# Nanobody variants against a Variovorax CdiI immunity protein

The target is a CdiI immunity protein domain-containing protein from Variovorax.

Target sequence: MKRYELIENLTEVYFGQDYDYFGETGAEIMAEYRKACTPAELEALRVEIVDFMRSHPDLETDFPRRFERPAQPEDFGSTIREFLESVLAALK

Starting nanobody, numbered sequentially rather than by an antibody scheme: QVQLVESGGALVQPGGSLRLSCAASGFIAKLYIMRWYRQAPGKEREWVAGILSSNGRTKYEDSVKGRFTISRDDARNTVYLQMNSLKPEDTAVYYCAKSVLSPSSPYPDYWGQGTQVTVSS

Computed backbone of the complex, before any changes:
């Protein structure tokens, strides 16, 4: 099993080339993501993000080495840290 | 476990209309994108249209906008492509594909066998 599979799915599918099927804002995109997920999957994503951020102090370097750089709507900021924090807030 | 069967391909004259169907069976998914692709002789397969299951939002390739309409009938598990104002350059094998949007499954695309559309001048 590949580590951080849920982050990979989020960035490749929901914040990838086809992001505009899901919405124009990060909040809209996350609303569609939540529809696709069980509560357990949402919690697992939260855990993955927290673990990645804790394990990789230089997010701006390490995240793009591991995952595709997400399409980033304005409400989700311009840095990887801002992106991940915005996703966490949408999962609350 | 998902099976997709296209139908409705035919020979039509330029300016004509045709409706393709993509019937799905064996499918249980919360969210998915259904897409139509086409492949003309000697060309790579190209995307034509898509629809998101949850909100019905559609997207179209520029050359078909205003002529083609993708739609769903959830009761029949079928997706349609209404093609109007057909041109010889629309001649191709048309395929439907389903992308399941489950985070806990692989992100598999399921494909149908294709249906031939021929627009003769």
């Amino acid at each position: 099993m590949k580590r951080y599979e849920l982050i990979e799915n989020l960035t490749e599918v929901y914040f990838g080339q086809d992001y505009d099927y899901f919405g124009e804002t990060g909040a809209e995109i996350m609303a569609e993501y939540r529809k696709a997920c069980t509560p357990a999957e949402l919690e697992a994503l939260r855990v993955e993000i927290v673990d990645f951020m804790r394990s990789h102090p230089d997010l701006e370097t390490d995240f793009p080495r591991r995952f595709e750089r997400p399409a980033q709507p304005e409400d989700f900021g311009s840095t990887i840290r801002e992106f991940l924090e915005s996703v966490l807030a949408a999962l609350k | 476990q998902v099976q997709l069967v296209e139908s409705g391909g035919a020979l039509v004259q330029p300016g004509g209309s045709l409706r393709l169907s993509c019937a799905a069976s064996g499918f249980i998914a919360k969210l998915y994108i259904m897409r139509w692709y086409r492949q003309a002789p000697g060309k790579e397969r190209e995307w034509v249209a898509g629809i998101l299951s949850s909100n019905g939002r559609t997207k179209y390739e520029d050359s078909v906008k205003g002529r083609f309409t993708i739609s769903r009938d959830d009761a029949r598990n079928t997706v349609y492509l209404q093609m109007n104002s057909l041109k010889p350059e629309d001649t191709a094998v048309y395929y439907c594909a389903k992308s399941v949007l489950s985070p806990s499954s692989p992100y598999p695309d399921y494909w149908g066998q294709g249906t031939q559309v021929t627009v003769s001048s």

All structures and binding outcomes here are computed predictions, not measurements.

## CDR3 beside target V13

The first mutant carries Y107D, replacing a CDR3 tyrosine that rests against target V13. In silico it performs about as well as the starting design, which remains the baseline. D107 makes no lasting contact with the target, so the tyrosine's contact with V13 probably contributes little.

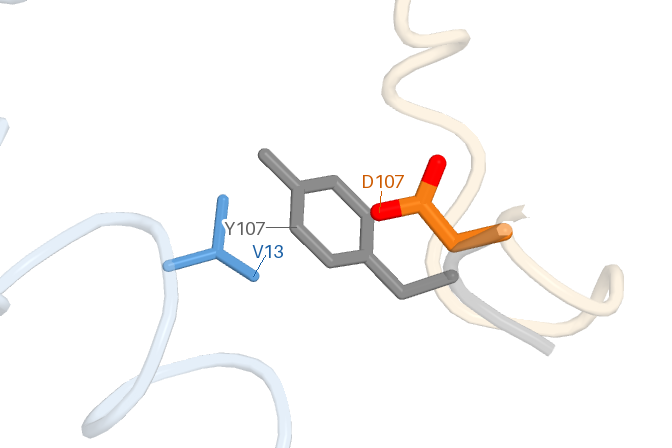
Y107D beside target V13, with the old side chain in gray, the new one in orange and target residues in blue. The close-ups each come from a single predicted structure, whose polar contacts are dashed; the text goes by what most predictions agree on, which may be fewer bonds.

## CDR2 and CDR1 around target Y21 and F22

R57N replaces a CDR2 arginine that hydrogen bonds to the backbone of target D20 and lies against target Y21. The prediction hardly moves, and the baseline keeps R57. N57 bonds to the backbone of Y21 instead, while binder Y107 loses touch with target V13. Trading one backbone partner for its neighbor may be a roughly even exchange.

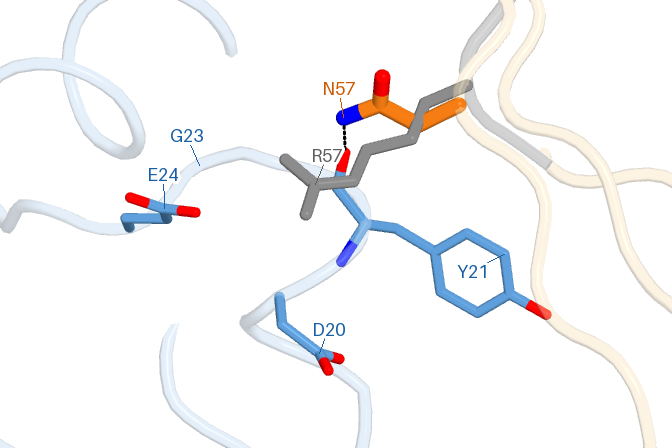
R57N with target D20, Y21, G23 and E24.

Nearby in CDR2, N55 hydrogen bonds to the backbone of target Y21, and N55R puts a long, positive side chain in its place. This mutant underperforms in silico and is set aside. R55 touches target F22 and forms a salt bridge with target E32, but the backbone bond is gone. A charge pair made by a flexible side chain may not repay the loss of a short, well-placed hydrogen bond.

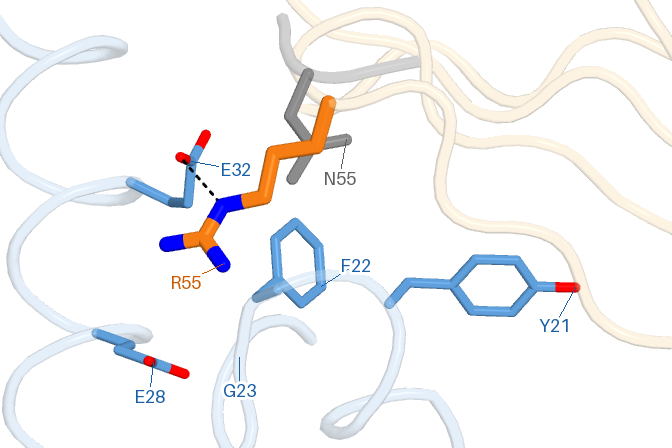
N55R among target Y21, F22, G23, E28 and E32.

K59G removes a CDR2 lysine that forms salt bridges with target D18 and D20 and lies along D20 and Y21. It underperforms the baseline by a wide margin in silico, so K59 stays. The complex cannot be modeled with confidence, which leaves no new contacts to read. Glycine presumably fails to supply either the charge that suits this acidic loop or the hydrocarbon stem that meets the tyrosine.

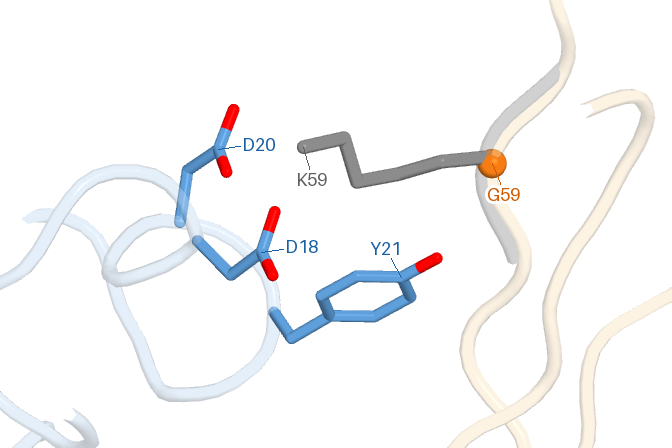
K59G laid onto the earlier design's pose, with target D18, D20 and Y21.

L52Y exchanges a CDR2 leucine, seated against target Y21 and F22, for tyrosine. In silico the mutant far outperforms the starting design and becomes the baseline. Y52 keeps both aromatic neighbors and also reaches target E32, touching it and forming a hydrogen bond. Elsewhere, target K35 gains a contact from binder L31 and a hydrogen bond from binder S54. Tyrosine seems to suit a site where aromatic surface borders a carboxylate, offering a ring to one and a hydroxyl to the other.

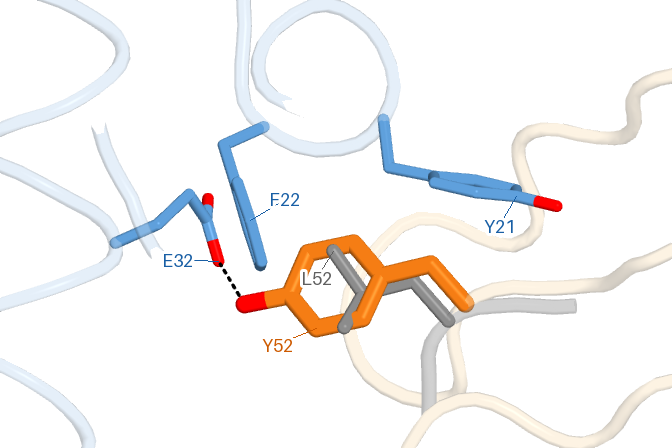
L52Y with target Y21, F22 and E32.

The next mutant combines I51Y and S54Y in CDR2. I51 only grazes target Y21, whereas S54 hydrogen bonds to target E32 and K35. Together the replacements underperform severely in silico, and neither is kept. No reliable binding arrangement emerges. The bulky rings could crowd the interface or distort the loop, and the serine's hydrogen bonds are probably lost, but the effect cannot be assigned to either replacement alone.

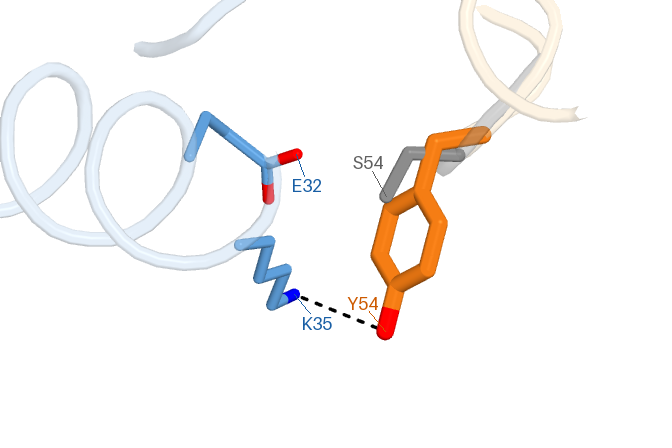
S54Y beside target E32 and K35.

G50F adds a ring where a CDR2 glycine only just meets target Y21. The result is a large underperformance in silico, and G50 is retained. F50 does settle against Y21, but binder Y52 loses its own contact with that residue, and binder K59 loses its salt bridge to target D18. The added bulk appears to gain its contact by displacing more valuable ones.

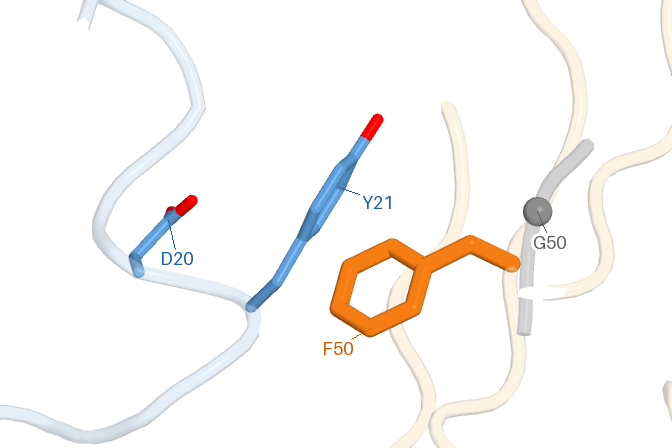
G50F next to target D20 and Y21.

In CDR1, I33D replaces an isoleucine that leans on target Y21 and F22 in this baseline. The mutant heavily underperforms in silico and is dropped. Its placement on the target is uncertain. A likely reason is that aspartate removes nonpolar contact with the rings and puts a charge where it would be partly shielded from water, close to an already acidic loop.

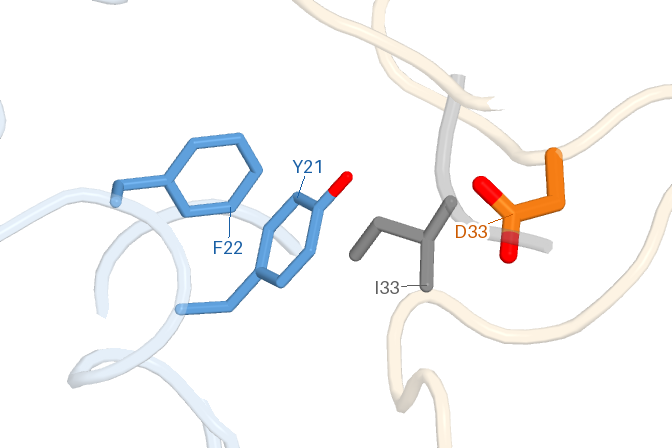
I33D with target Y21 and F22.

Y52F takes only the hydroxyl from the binder tyrosine that touches target Y21, F22 and E32 and hydrogen bonds to E32. It underperforms in silico, so Y52 remains. F52 touches the same residues but cannot make the hydrogen bond. This clean comparison suggests that the hydroxyl accounts for at least part of tyrosine's advantage over leucine.

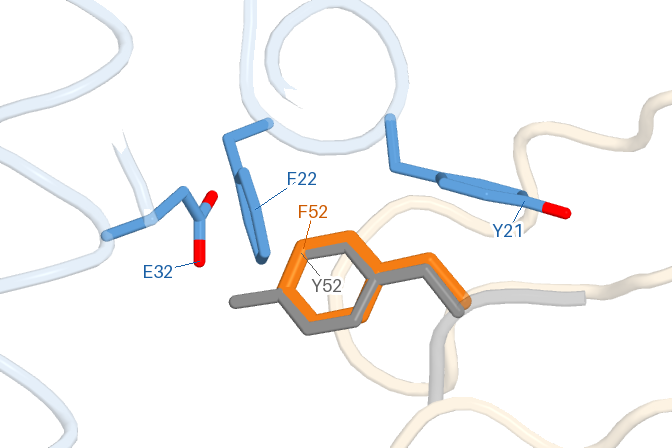
Y52F with target Y21, F22 and E32.

K59W puts a large, neutral ring system in place of the binder lysine that pairs with target D18 and D20 and contacts Y21. In silico it underperforms by a long way, and the baseline is unchanged. W59 still lies against D20 and Y21, but the salt bridges disappear. Read alongside K59G, this points to positive charge as the important property here, since filling the space is not enough.

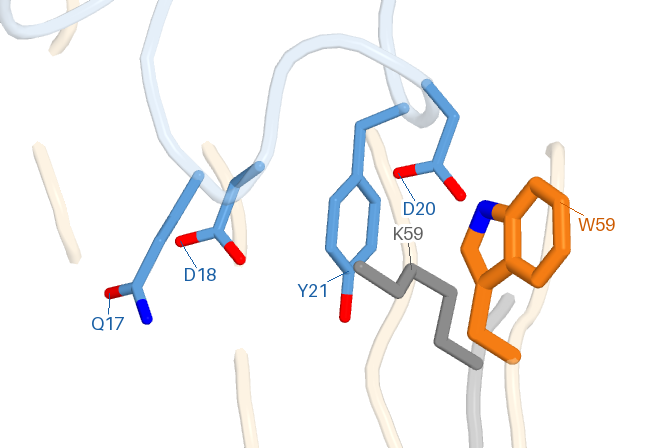
K59W beside target Q17, D18, D20 and Y21.

G50Q places a flexible, polar side chain at the binder glycine that skims target Y21. This mutant strongly underperforms in silico and is not carried forward. Modeling gives no dependable complex. With both an aromatic and a polar replacement faring poorly, the simplest inference is that position 50 has little spare room, although the loop may also rely on glycine's backbone freedom.

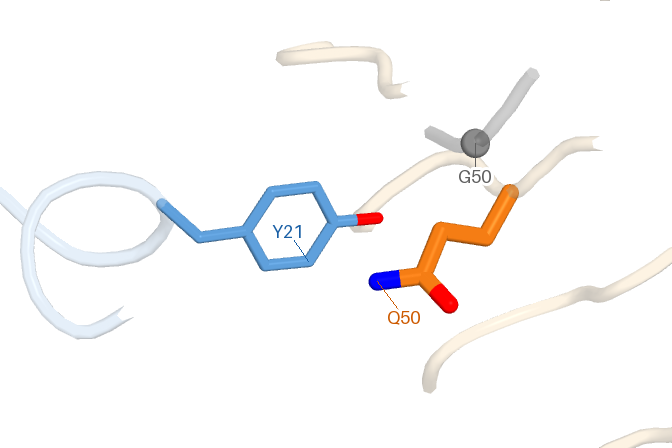
G50Q next to target Y21.

## Across the loops, from target N9 to E41

L31I in CDR1 comes together with S102R in CDR3. L31 rests on target K35 and A36, and S102 has only a glancing contact with target N9. The pair is about level with the baseline in silico and is not adopted. I31 keeps A36 but loses K35, while R102 reaches target E41 and forms a salt bridge. A loss and a gain may cancel, or both may be minor; this mutant cannot distinguish the two readings.

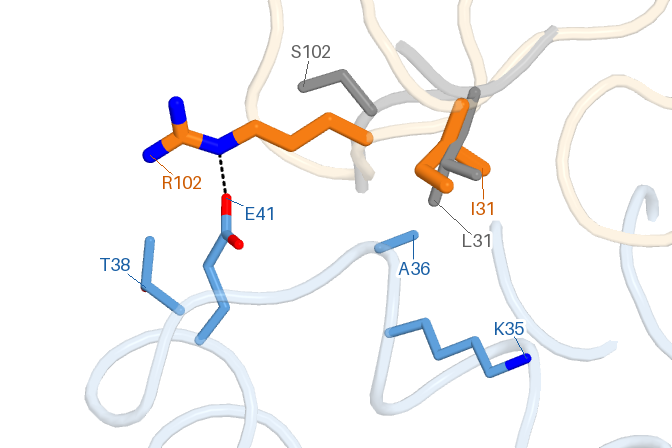
L31I and S102R with target K35, A36, T38 and E41.

Y52W and K59E are paired in CDR2. Y52 contacts target Y21 and F22 and hydrogen bonds to E32, while K59 forms salt bridges with target D18 and D20. The combination underperforms drastically in silico, and both residues stay as they were. No trustworthy pose is found. Glutamate would be expected to repel the aspartates, in keeping with the other results at position 59, and tryptophan lacks the tyrosine hydroxyl. The effect of W52 alone remains unknown.

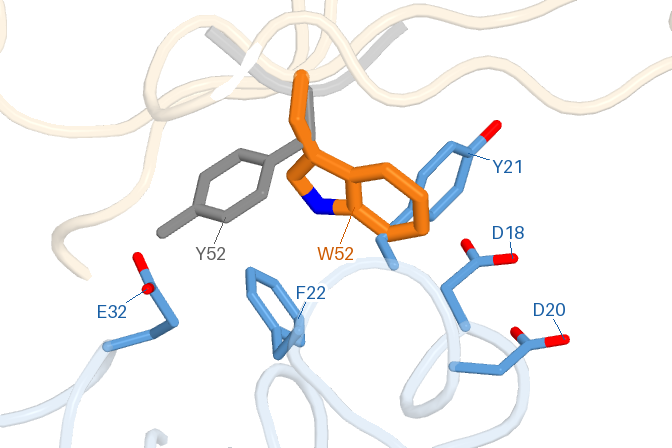
Y52W laid onto the earlier design's pose, with target D18, D20, Y21, F22 and E32.

Y107P and P108I change adjacent CDR3 residues, neither of which holds a steady target contact in the current baseline. The mutant outperforms in silico, and both replacements join Y52 in the new baseline. P107 sits against target V13, while I108 has no persistent partner. Binder S102 and S105 gain backbone hydrogen bonds to target N9, and binder S104 loses its bond to target E41. Because proline restricts the backbone, moving it by one position may reshape the loop toward N9, though neither replacement can be credited separately.

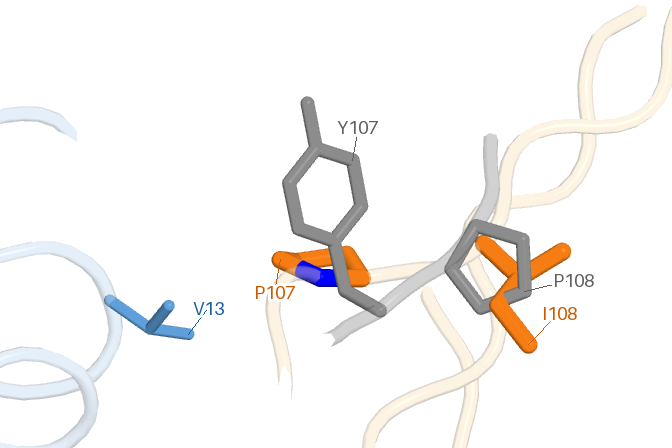
Y107P and P108I beside target V13.

R57K keeps the positive charge at a CDR2 position whose arginine now touches only target Y21. In silico there is little to choose between mutant and baseline, so R57 is kept. K57 makes the same contact with Y21. Since asparagine is also tolerated in the starting design, arginine itself does not seem essential in either setting.

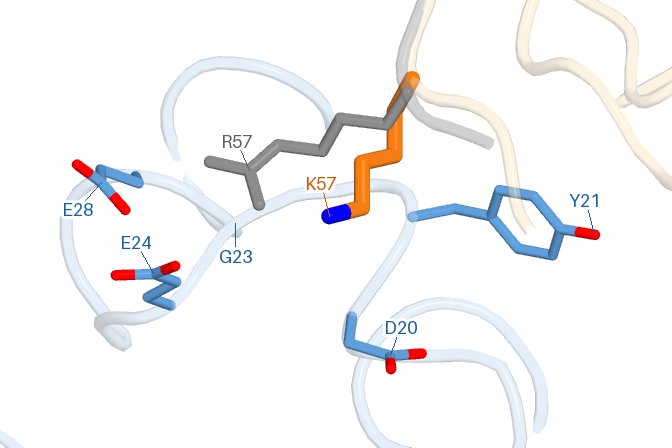
R57K with target D20, Y21, G23, E24 and E28.

L31F enlarges the CDR1 leucine that lies on K35 and A36 in a target helix. It outperforms the baseline in silico and takes its place. F31 touches the same residues, and its flat ring may cover the alanine and the lysine's stem more fully. Other contacts shift too: binder R57 gains a salt bridge with target E28, binder S104 again touches and hydrogen bonds to target E41, and binder S54 loses its bond to K35. Part of the benefit may therefore come from a small adjustment across the interface.

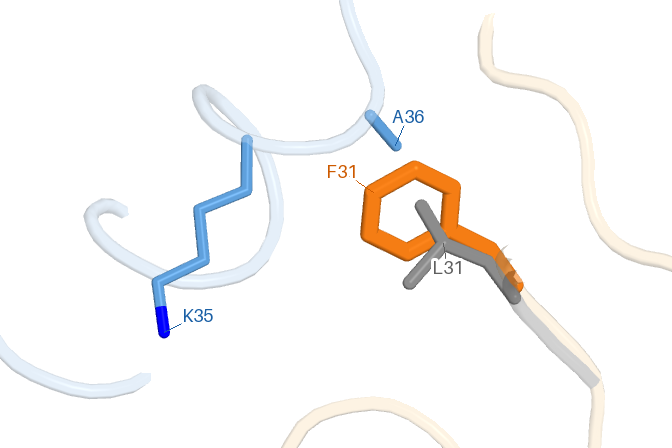
L31F with target K35 and A36.

I33F in CDR1 and L101Y in CDR3 turn two aliphatic side chains into aromatic ones. In the baseline, I33 contacts target Y21 and L101 contacts target F22. This mutant greatly underperforms in silico, and neither replacement is retained. F33 touches both Y21 and F22, Y101 lies against target V13 instead of F22, and binder P103 gains a backbone hydrogen bond to target N9. These contacts do not explain so large a drop. Crowding around F22 is possible, and either replacement could be responsible.

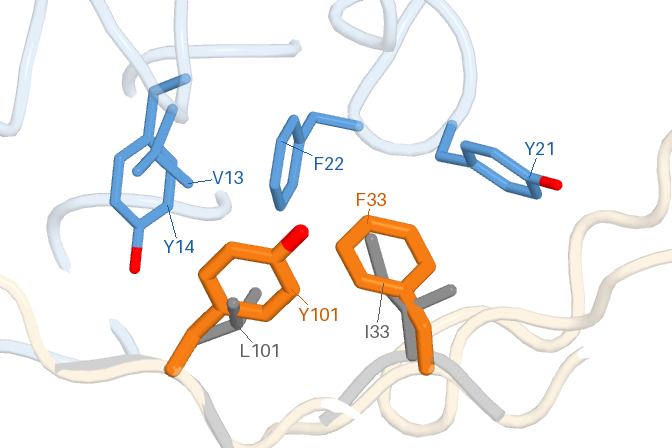
I33F and L101Y among target V13, Y14, Y21 and F22.

## The interface as a whole

The best design carries L31F, L52Y, Y107P and P108I. It far outperforms the starting nanobody in silico, and its interface is predicted with confidence.

Final sequence: QVQLVESGGALVQPGGSLRLSCAASGFIAKFYIMRWYRQAPGKEREWVAGIYSSNGRTKYEDSVKGRFTISRDDARNTVYLQMNSLKPEDTAVYYCAKSVLSPSSPPIDYWGQGTQVTVSS

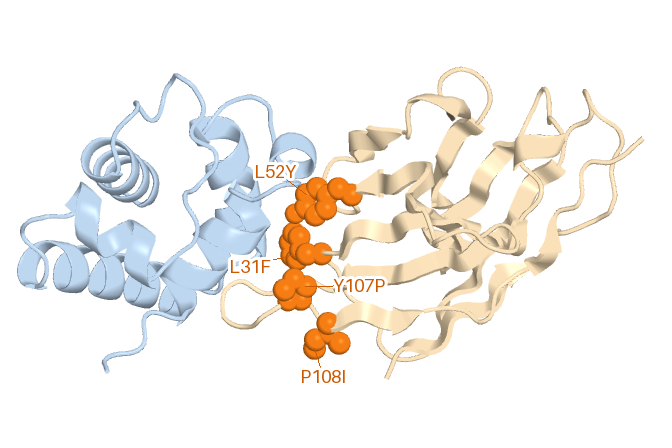
The whole final complex, with the target in pale blue, the binder in pale orange and the side chains that differ from the start as orange spheres.

The predictions favor a binder that surrounds target Y21 and F22 with closely fitted side chains and pairs with the acidic residues on either side. Binder position 52 does best as tyrosine, whose ring meets the aromatic pair while its hydroxyl reaches target E32. Binder I33 and L101 supply moderately sized nonpolar side chains. Position 59 favors lysine, facing target D18 and D20; binder R35 also pairs with D18, though no mutant tests it. Small polar residues appear to suit binder positions 54 and 55, with serine bonding to target E32 and asparagine to the backbone of Y21, and position 50 is best left as glycine.

Around that center, the models favor phenylalanine at binder position 31, over target K35 and A36. They also favor the CDR3 pair P107 and I108, with which the loop meets target V13 and offers its backbone to target N9. Binder position 57 looks permissive, although its replacements all precede the salt bridge with target E28.

The predictions argue against removing the positive charge at binder position 59, adding bulk at 50, placing an acid at 33, dropping the hydroxyl at 52 or putting arginine at 55. Paired aromatic replacements at 51 and 54, or at 33 and 101, are also disfavored. As N55R and G50F suggest, a new contact on this target has to be weighed against the ones it displaces.